Mutating a nanobody against a bacterial secondary thiamine-phosphate synthase enzyme

Target sequence: MKVLHQFITVSTRGKRTYEITQAIQGVVRQSLVRTGVVTVFIRHTSASLVTYENVDPTAREDLHAYFERAVPEGDPNLVHTTEGSDDSTGHLRAALTRTSETFPIVCGSLTLGTWQGIFVFEHRKTAHSRVVDITAIGI

Starting nanobody, numbered sequentially along the chain: QVQLQESGGGLVQPGGSLRLSCAASGDIRNINEMGWYRQSPGKQRELVATIYTEGVTRHVYSVKGRFTISRENAKNAWYLQMNSLKPEDTGVYYCHAESKGGRQSWGQGTQVTVSS

Co-folded model of the target and the binder:
Amino acid sequence: MKVLHQFITVSTRGKRTYEITQAIQGVVRQSLVRTGVVTVFIRHTSASLVTYENVDPTAREDLHAYFERAVPEGDPNLVHTTEGSDDSTGHLRAALTRTSETFPIVCGSLTLGTWQGIFVFEHRKTAHSRVVDITAIGI
Amino acid sequence: QVQLQESGGGLVQPGGSLRLSCAASGDIRNINEMGWYRQSPGKQRELVATIYTEGVTRHVYSVKGRFTISRENAKNAWYLQMNSLKPEDTGVYYCHAESKGGRQSWGQGTQVTVSS
């Protein structure tokens, strides 16, 4: 049984997606796991993970635009306002998406589909440093 | 071919700092990950840190909070800032690049010695 744990840091610069697929593939390669799983966990409450289409950037632009409409800043029904207009909405958007993902490792590789990428989805409008834990485990 | 040249190694006291530099030349257009590995006496070469074209970084846990990788695109260079150095950080540090398609390039190595 092999286990490798590393961390990824993403310097985000506003609300959008930041692809981390290549970094996760790097952990898998260095783990020497042939058959197993990799877990991906983001250590934040206002950024999240999505596995999404990675060929046409307009697909992710649509994702961003949807969340701007679905969880708008300045909603008068939100009472958590002391940390800025995008803090409570950032928490809600993270709650509606994923904080962890698990992917199979087969023949030493992630088994992503041709058009799948793994992304940090940043919900705050200012710069942040986002930490993602990666653990590969298997044989 | 990609050619890599390290600099900045040396002798430092525990708790001290060093900054390693790697300069890349040659066919550098397809480099999509850049990194640092180290080899301690009696051990295998291990990853220390990698930075990707988009600025995402990856580190081993043993250097968390102490080492930072960065890059300077205009100079085709990347750096390893090493703070709070410990004797177990002693080893030969190699810069590393990987191109699209998986071709790897290595520097010749620079010695880092942390001793009291």

All structures and binding outcomes here are computational predictions, and none has been measured.

1. What happens when the nanobody's CDR2 loop receives Arg58Ser? Result: The variant is predicted to bind worse. Arg58 hydrogen-bonds to the target's strand residue Gln6 and reaches a helix, bonding to Gln30 and the Ala23 backbone and resting against Gly26. Serine keeps only the Gln6 bond. New bonds from nanobody Asn32 and Thr50 to target Gln22 and Gln30 apparently do not compensate, and the starting design stays.

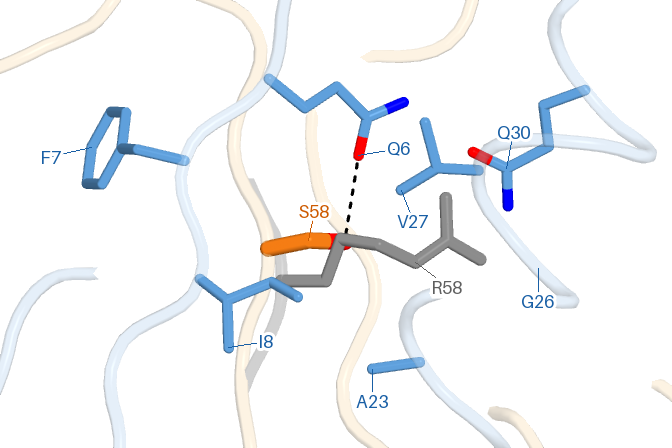
Arg58Ser, with the old side chain gray, the new one orange and target residues, including Gln6 and Gln30, blue. Dashes in these pictures mark polar contacts in a single prediction; the text follows the consensus of the predictions, so the two can differ.

2. How does a hydrophobic replacement, Arg58Leu, fare? Result: Predicted binding is about the same. Leucine gives up arginine's hydrogen bonds but packs against target Gln6 and Ile8, and removes a positive charge near target Arg29. Nanobody Gly55 gains a backbone bond to target Ser11, while His59 loses its own to target Phe7. Gains and losses may cancel, and the mutation is not kept.

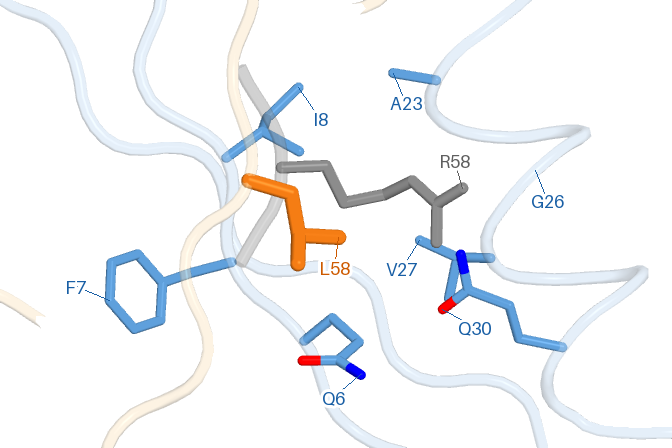
Arg58Leu near target Gln6, Ile8 and Gln30.

3. What follows from pairing Val56Asn with Arg58Tyr? Result: This variant is predicted to bind far worse and is dropped. No reliable bound structure emerges, so its contacts are unknown. Nanobody Val56 had rested on target Val10 and Ile20, a nonpolar patch that probably suits asparagine poorly, but the two mutations cannot be judged separately.

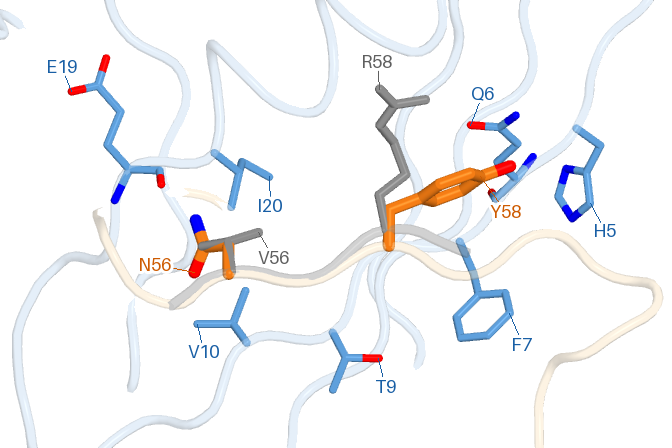
Val56Asn and Arg58Tyr laid onto the earlier design's pose, near target Gln6, Val10 and Ile20.

4. What does Thr57Ile, also in CDR2, do? Result: It is predicted to bind better and becomes the best design so far. Both residues make a backbone hydrogen bond to target Thr9, so the direct contact does not explain the gain. Nearby, nanobody Glu54 gains a salt bridge to target Arg16, Val56 meets target Ile8, and Arg58 bonds to the backbone of target Gly26. Isoleucine may help seat the surrounding segment.

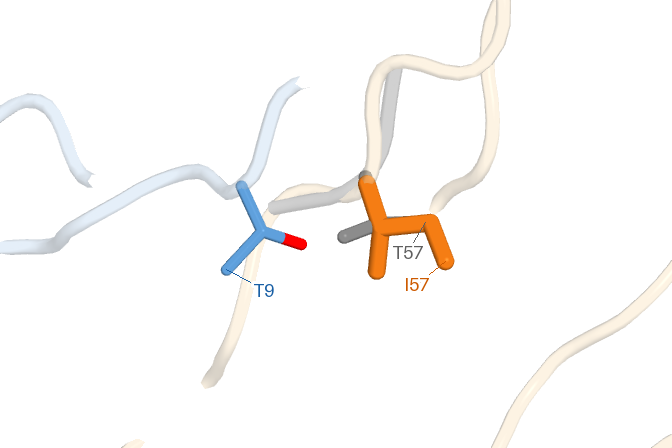
Thr57Ile beside target Thr9.

5. With Ile57 in place, what do Val56Ile and His59Met do? Result: Predicted binding improves, and both are carried forward. Ile56 covers the same target residues as valine, Ile8, Val10 and Ile20, and may fill that patch more fully. Met59 keeps the backbone bond and packing with target Phe7 but drops histidine's contacts with Ile8 and Thr9. Nanobody Tyr37 gains a bond to target Gln30, while the Glu54 salt bridge disappears. Neither mutation can be credited alone.

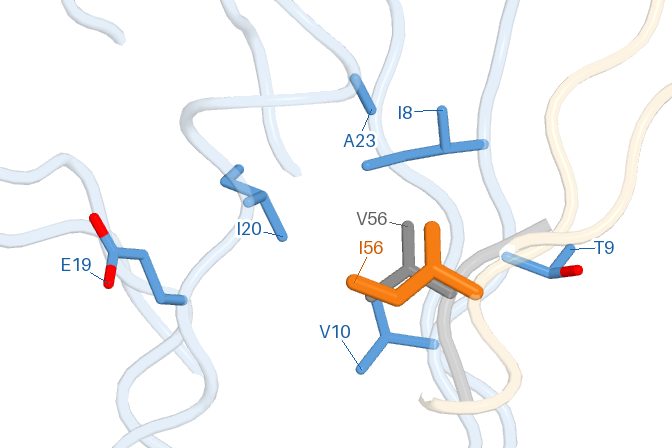
Val56Ile among target Ile8, Val10 and Ile20.

6. How do Glu33Arg, Arg58Glu and Glu98Asp, one in each CDR, act together? Result: The combination is predicted to bind far worse and is discarded. Previously, nanobody Glu98 formed a salt bridge with target Arg29, Glu33 only grazed target Gln22, and Arg58 linked strand and helix. Reversing two charges and shortening the salt-bridge partner could disrupt this arrangement, though the variant cannot be placed reliably enough to tell.

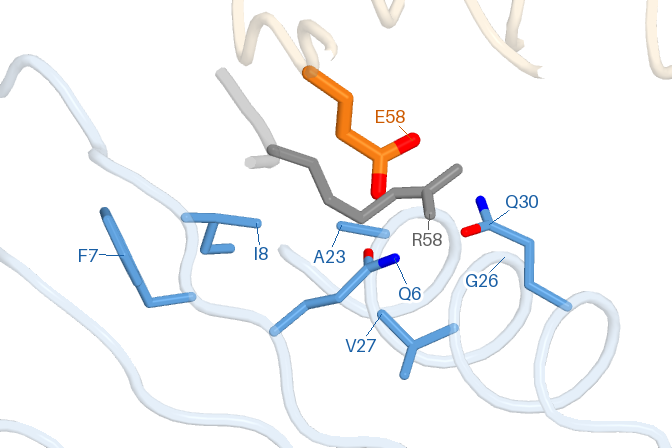
Arg58Glu with target Gln6, Ala23 and Gln30.

7. What if Gly55Ser adds a small side chain to CDR2? Result: The nanobody is predicted to bind worse, so glycine stays. Gly55 hardly meets target Thr9, whereas Ser55 makes a backbone bond to target Ser11. However, neighboring Ile56 loses its packing against target Ile8 and Ile20, which may cost more than the new bond supplies.

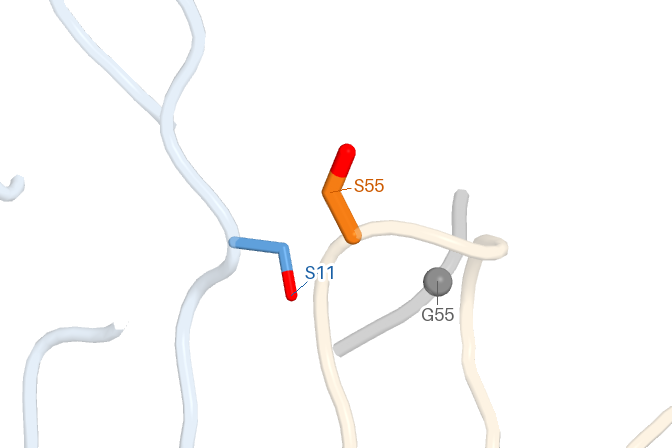
Gly55Ser beside target Ser11.

8. What comes of Arg58Ala together with the reversion Met59His? Result: Binding is predicted to be far worse, and neither is kept. The modelled complex is too uncertain to give contacts. Alanine is too short and nonpolar to replace arginine's links to target Gln6 and Gln30, a plausible cause, although the change beside target Phe7 may contribute.

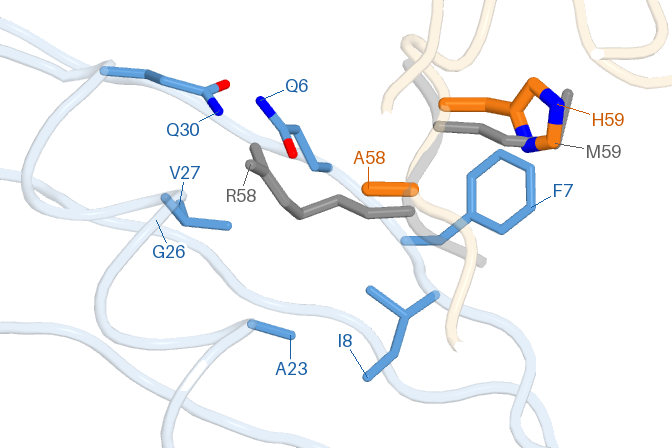
Arg58Ala and Met59His near target Gln6, Phe7 and Gln30.

9. How does the pair Ile56Leu and Ile57Tyr compare with the best design so far? Result: It is predicted to bind worse, and both isoleucines remain. Tyr57 keeps the backbone bond to target Thr9 and adds packing and hydrogen bonding there. Leu56, however, retains target Ile20 while losing Ile8 and Val10, and nanobody Arg58 loses packing on target Ile8 and Ala23. The lost nonpolar contact may outweigh the additions.

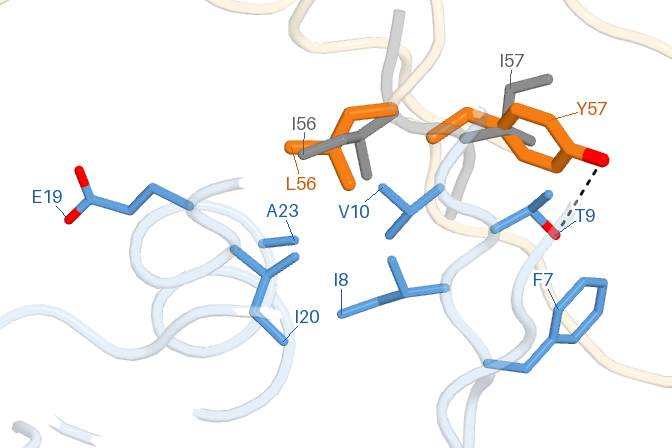
Ile56Leu and Ile57Tyr near target Ile8, Thr9, Val10 and Ile20.

10. What does Arg58Leu do now that Ile56, Ile57 and Met59 surround it? Result: This time it is predicted to bind far worse, and arginine stays. Leucine touches target Ile8 and Val27 but forfeits the bonds to Gln6 and Gln30 and the packing on Ala23 and Gly26. The same mutation was neutral in variant 2, suggesting that arginine's value depends on how its neighbors position it.

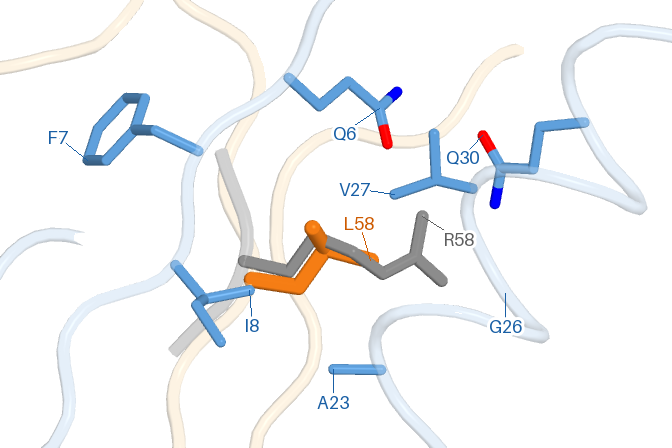
Arg58Leu with target Gln6, Ile8, Val27 and Gln30.

11. What if Arg58Leu comes with the reversions Ile57Thr and Met59His? Result: The variant is predicted to bind far worse and is set aside. Thr57 holds the backbone bond to target Thr9, but Leu58 packs against target Gln6 and Ile8 without reaching the helix, and His59 only brushes target Phe7. Nanobody Tyr37 also loses its bond to target Gln30. These losses probably add up.

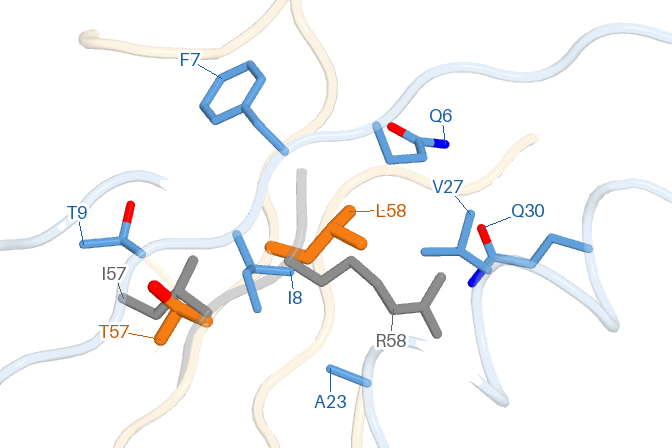
Arg58Leu and Ile57Thr near target Gln6, Ile8 and Thr9.

12. What is the effect of Gly55Arg, Ile56Thr and Arg58Phe? Result: Together they are predicted to make binding far worse, and none is kept. No dependable pose is found. Threonine would bring a hydroxyl to the target's Ile8, Val10 and Ile20 patch, phenylalanine cannot make arginine's hydrogen bonds, and Arg55 adds bulk and charge. Any of these could contribute.

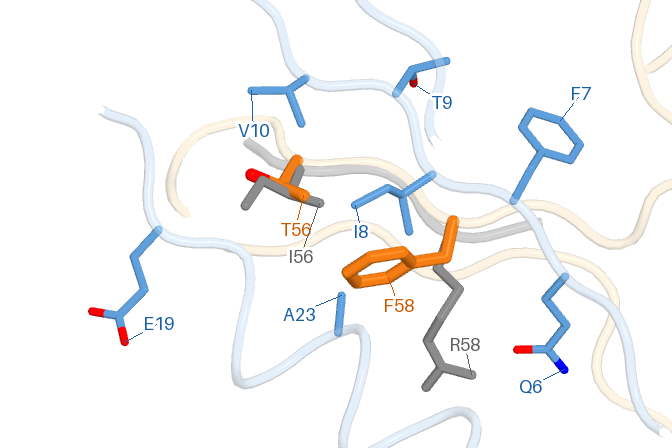
Arg58Phe and Ile56Thr laid onto the earlier design's pose, near target Gln6, Ile8 and Val10.

13. How do Tyr52Phe and Ile56Leu, both in CDR2, fare? Result: The pair is predicted to bind worse and is dropped. Phe52 still lies against target Gln22 and Ala23, and Leu56 against target Ile8, Val10 and Ile20, so the contacts do not explain the decline. Leu56 also appeared in variant 9, hinting that side-chain shape matters, but it is not isolated in either.

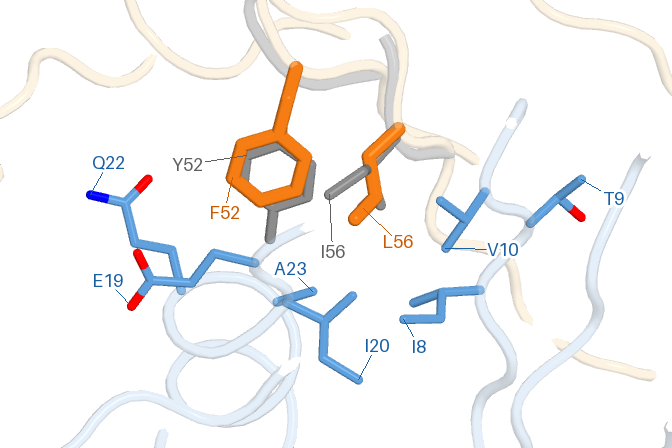
Tyr52Phe and Ile56Leu near target Val10, Ile20, Gln22 and Ala23.

14. What happens with Ile57Ser and Arg58Ile? Result: Predicted binding is far worse, and the best design so far stands. The variant has no trustworthy placement on the target. Serine favors strand geometry less than isoleucine and might loosen the pairing with target Thr9, while Ile58 lacks arginine's reach and polar tip.

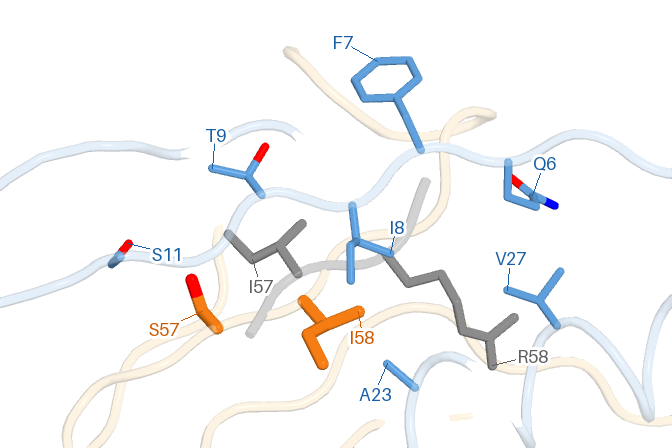
Ile57Ser and Arg58Ile near target Gln6, Ile8 and Thr9.

15. What do Met34Val in CDR1, Glu54Asn in CDR2 and Gly101Ser in CDR3 do? Result: The variant is predicted to bind better, and all three are carried forward. Positions 34 and 101 have no consistent target contact before or after, and position 54 merely trades a glancing touch on target Gln22 for one on Glu19. The contacts leave the gain unexplained. Removing a negative charge near Glu19 or altering loop shape might help, but no single mutation can take the credit.

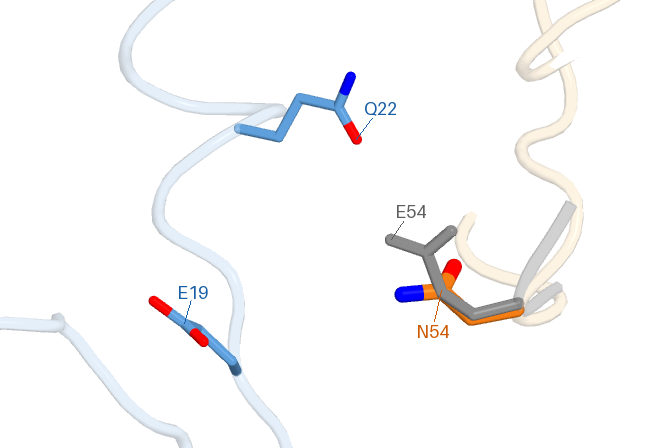
Glu54Asn near target Glu19 and Gln22.

16. How does the polar, uncharged replacement Arg58Gln fare? Result: It is predicted to bind far worse, so arginine is retained. Glutamine still hydrogen-bonds to target Gln6 and Gln30 and touches Ile8, but no longer lies against Ala23 and Gly26. Nanobody Tyr37 also loses its bond to target Gln30. Arginine's length or charge thus seems to matter beyond its hydrogen bonds.

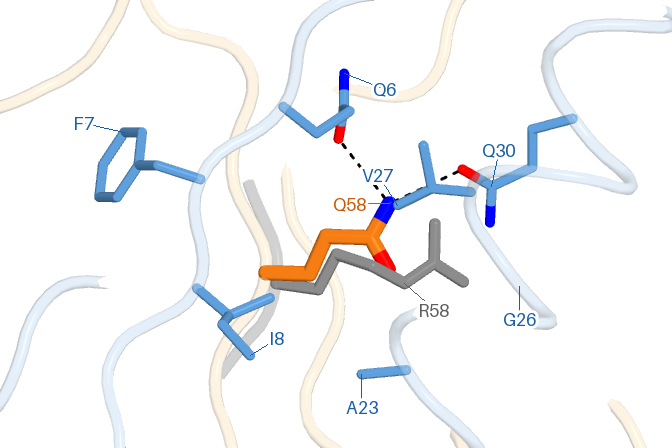
Arg58Gln with target Gln6, Ala23, Gly26 and Gln30.

The best design overall is variant 15, which is predicted to bind far better than the start and has a confidently modelled interface. It carries Met34Val, Glu54Asn, Val56Ile, Thr57Ile, His59Met and Gly101Ser.

Final sequence: QVQLQESGGGLVQPGGSLRLSCAASGDIRNINEVGWYRQSPGKQRELVATIYTNGIIRMVYSVKGRFTISRENAKNAWYLQMNSLKPEDTGVYYCHAESKSGRQSWGQGTQVTVSS

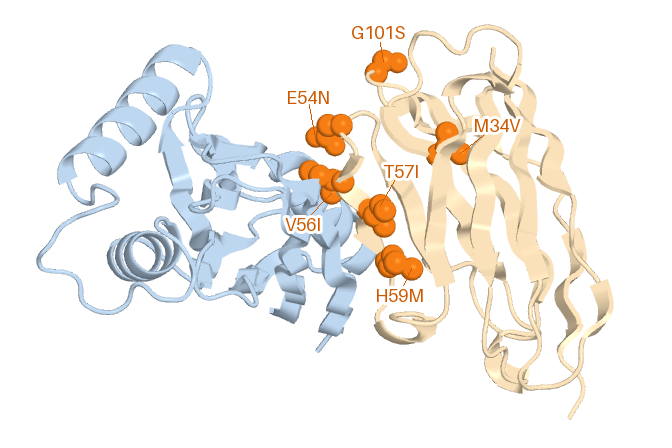
The final complex, with the target pale blue, the nanobody pale orange and side chains that differ from the start as orange spheres.

Against this target, the predictions favor a CDR2 that pairs with a strand while reaching the adjacent helix. Nanobody positions 57 and 59 supply backbone bonds to target Thr9 and Phe7. Isoleucine is favored at 57, and methionine at 59 together with isoleucine at 56, which covers the target's nonpolar Ile8, Val10 and Ile20. Position 58 favors arginine, bonding to target Gln6 and Gln30 and lying across Ile8, Ala23 and Gly26. Around this core, nanobody Asn32, Tyr37 and Tyr52 meet the helix, while framework Tyr61 and Lys64 rest on target Phe7.

The predictions argue against replacing Arg58, especially once its neighbors are hydrophobic, and against replacing Gly55. Leucine and polar residues at 56 are also disfavored, though that evidence comes only from combined mutations. An added hydrogen bond appears to be a poor trade when it costs packing on the nonpolar patch.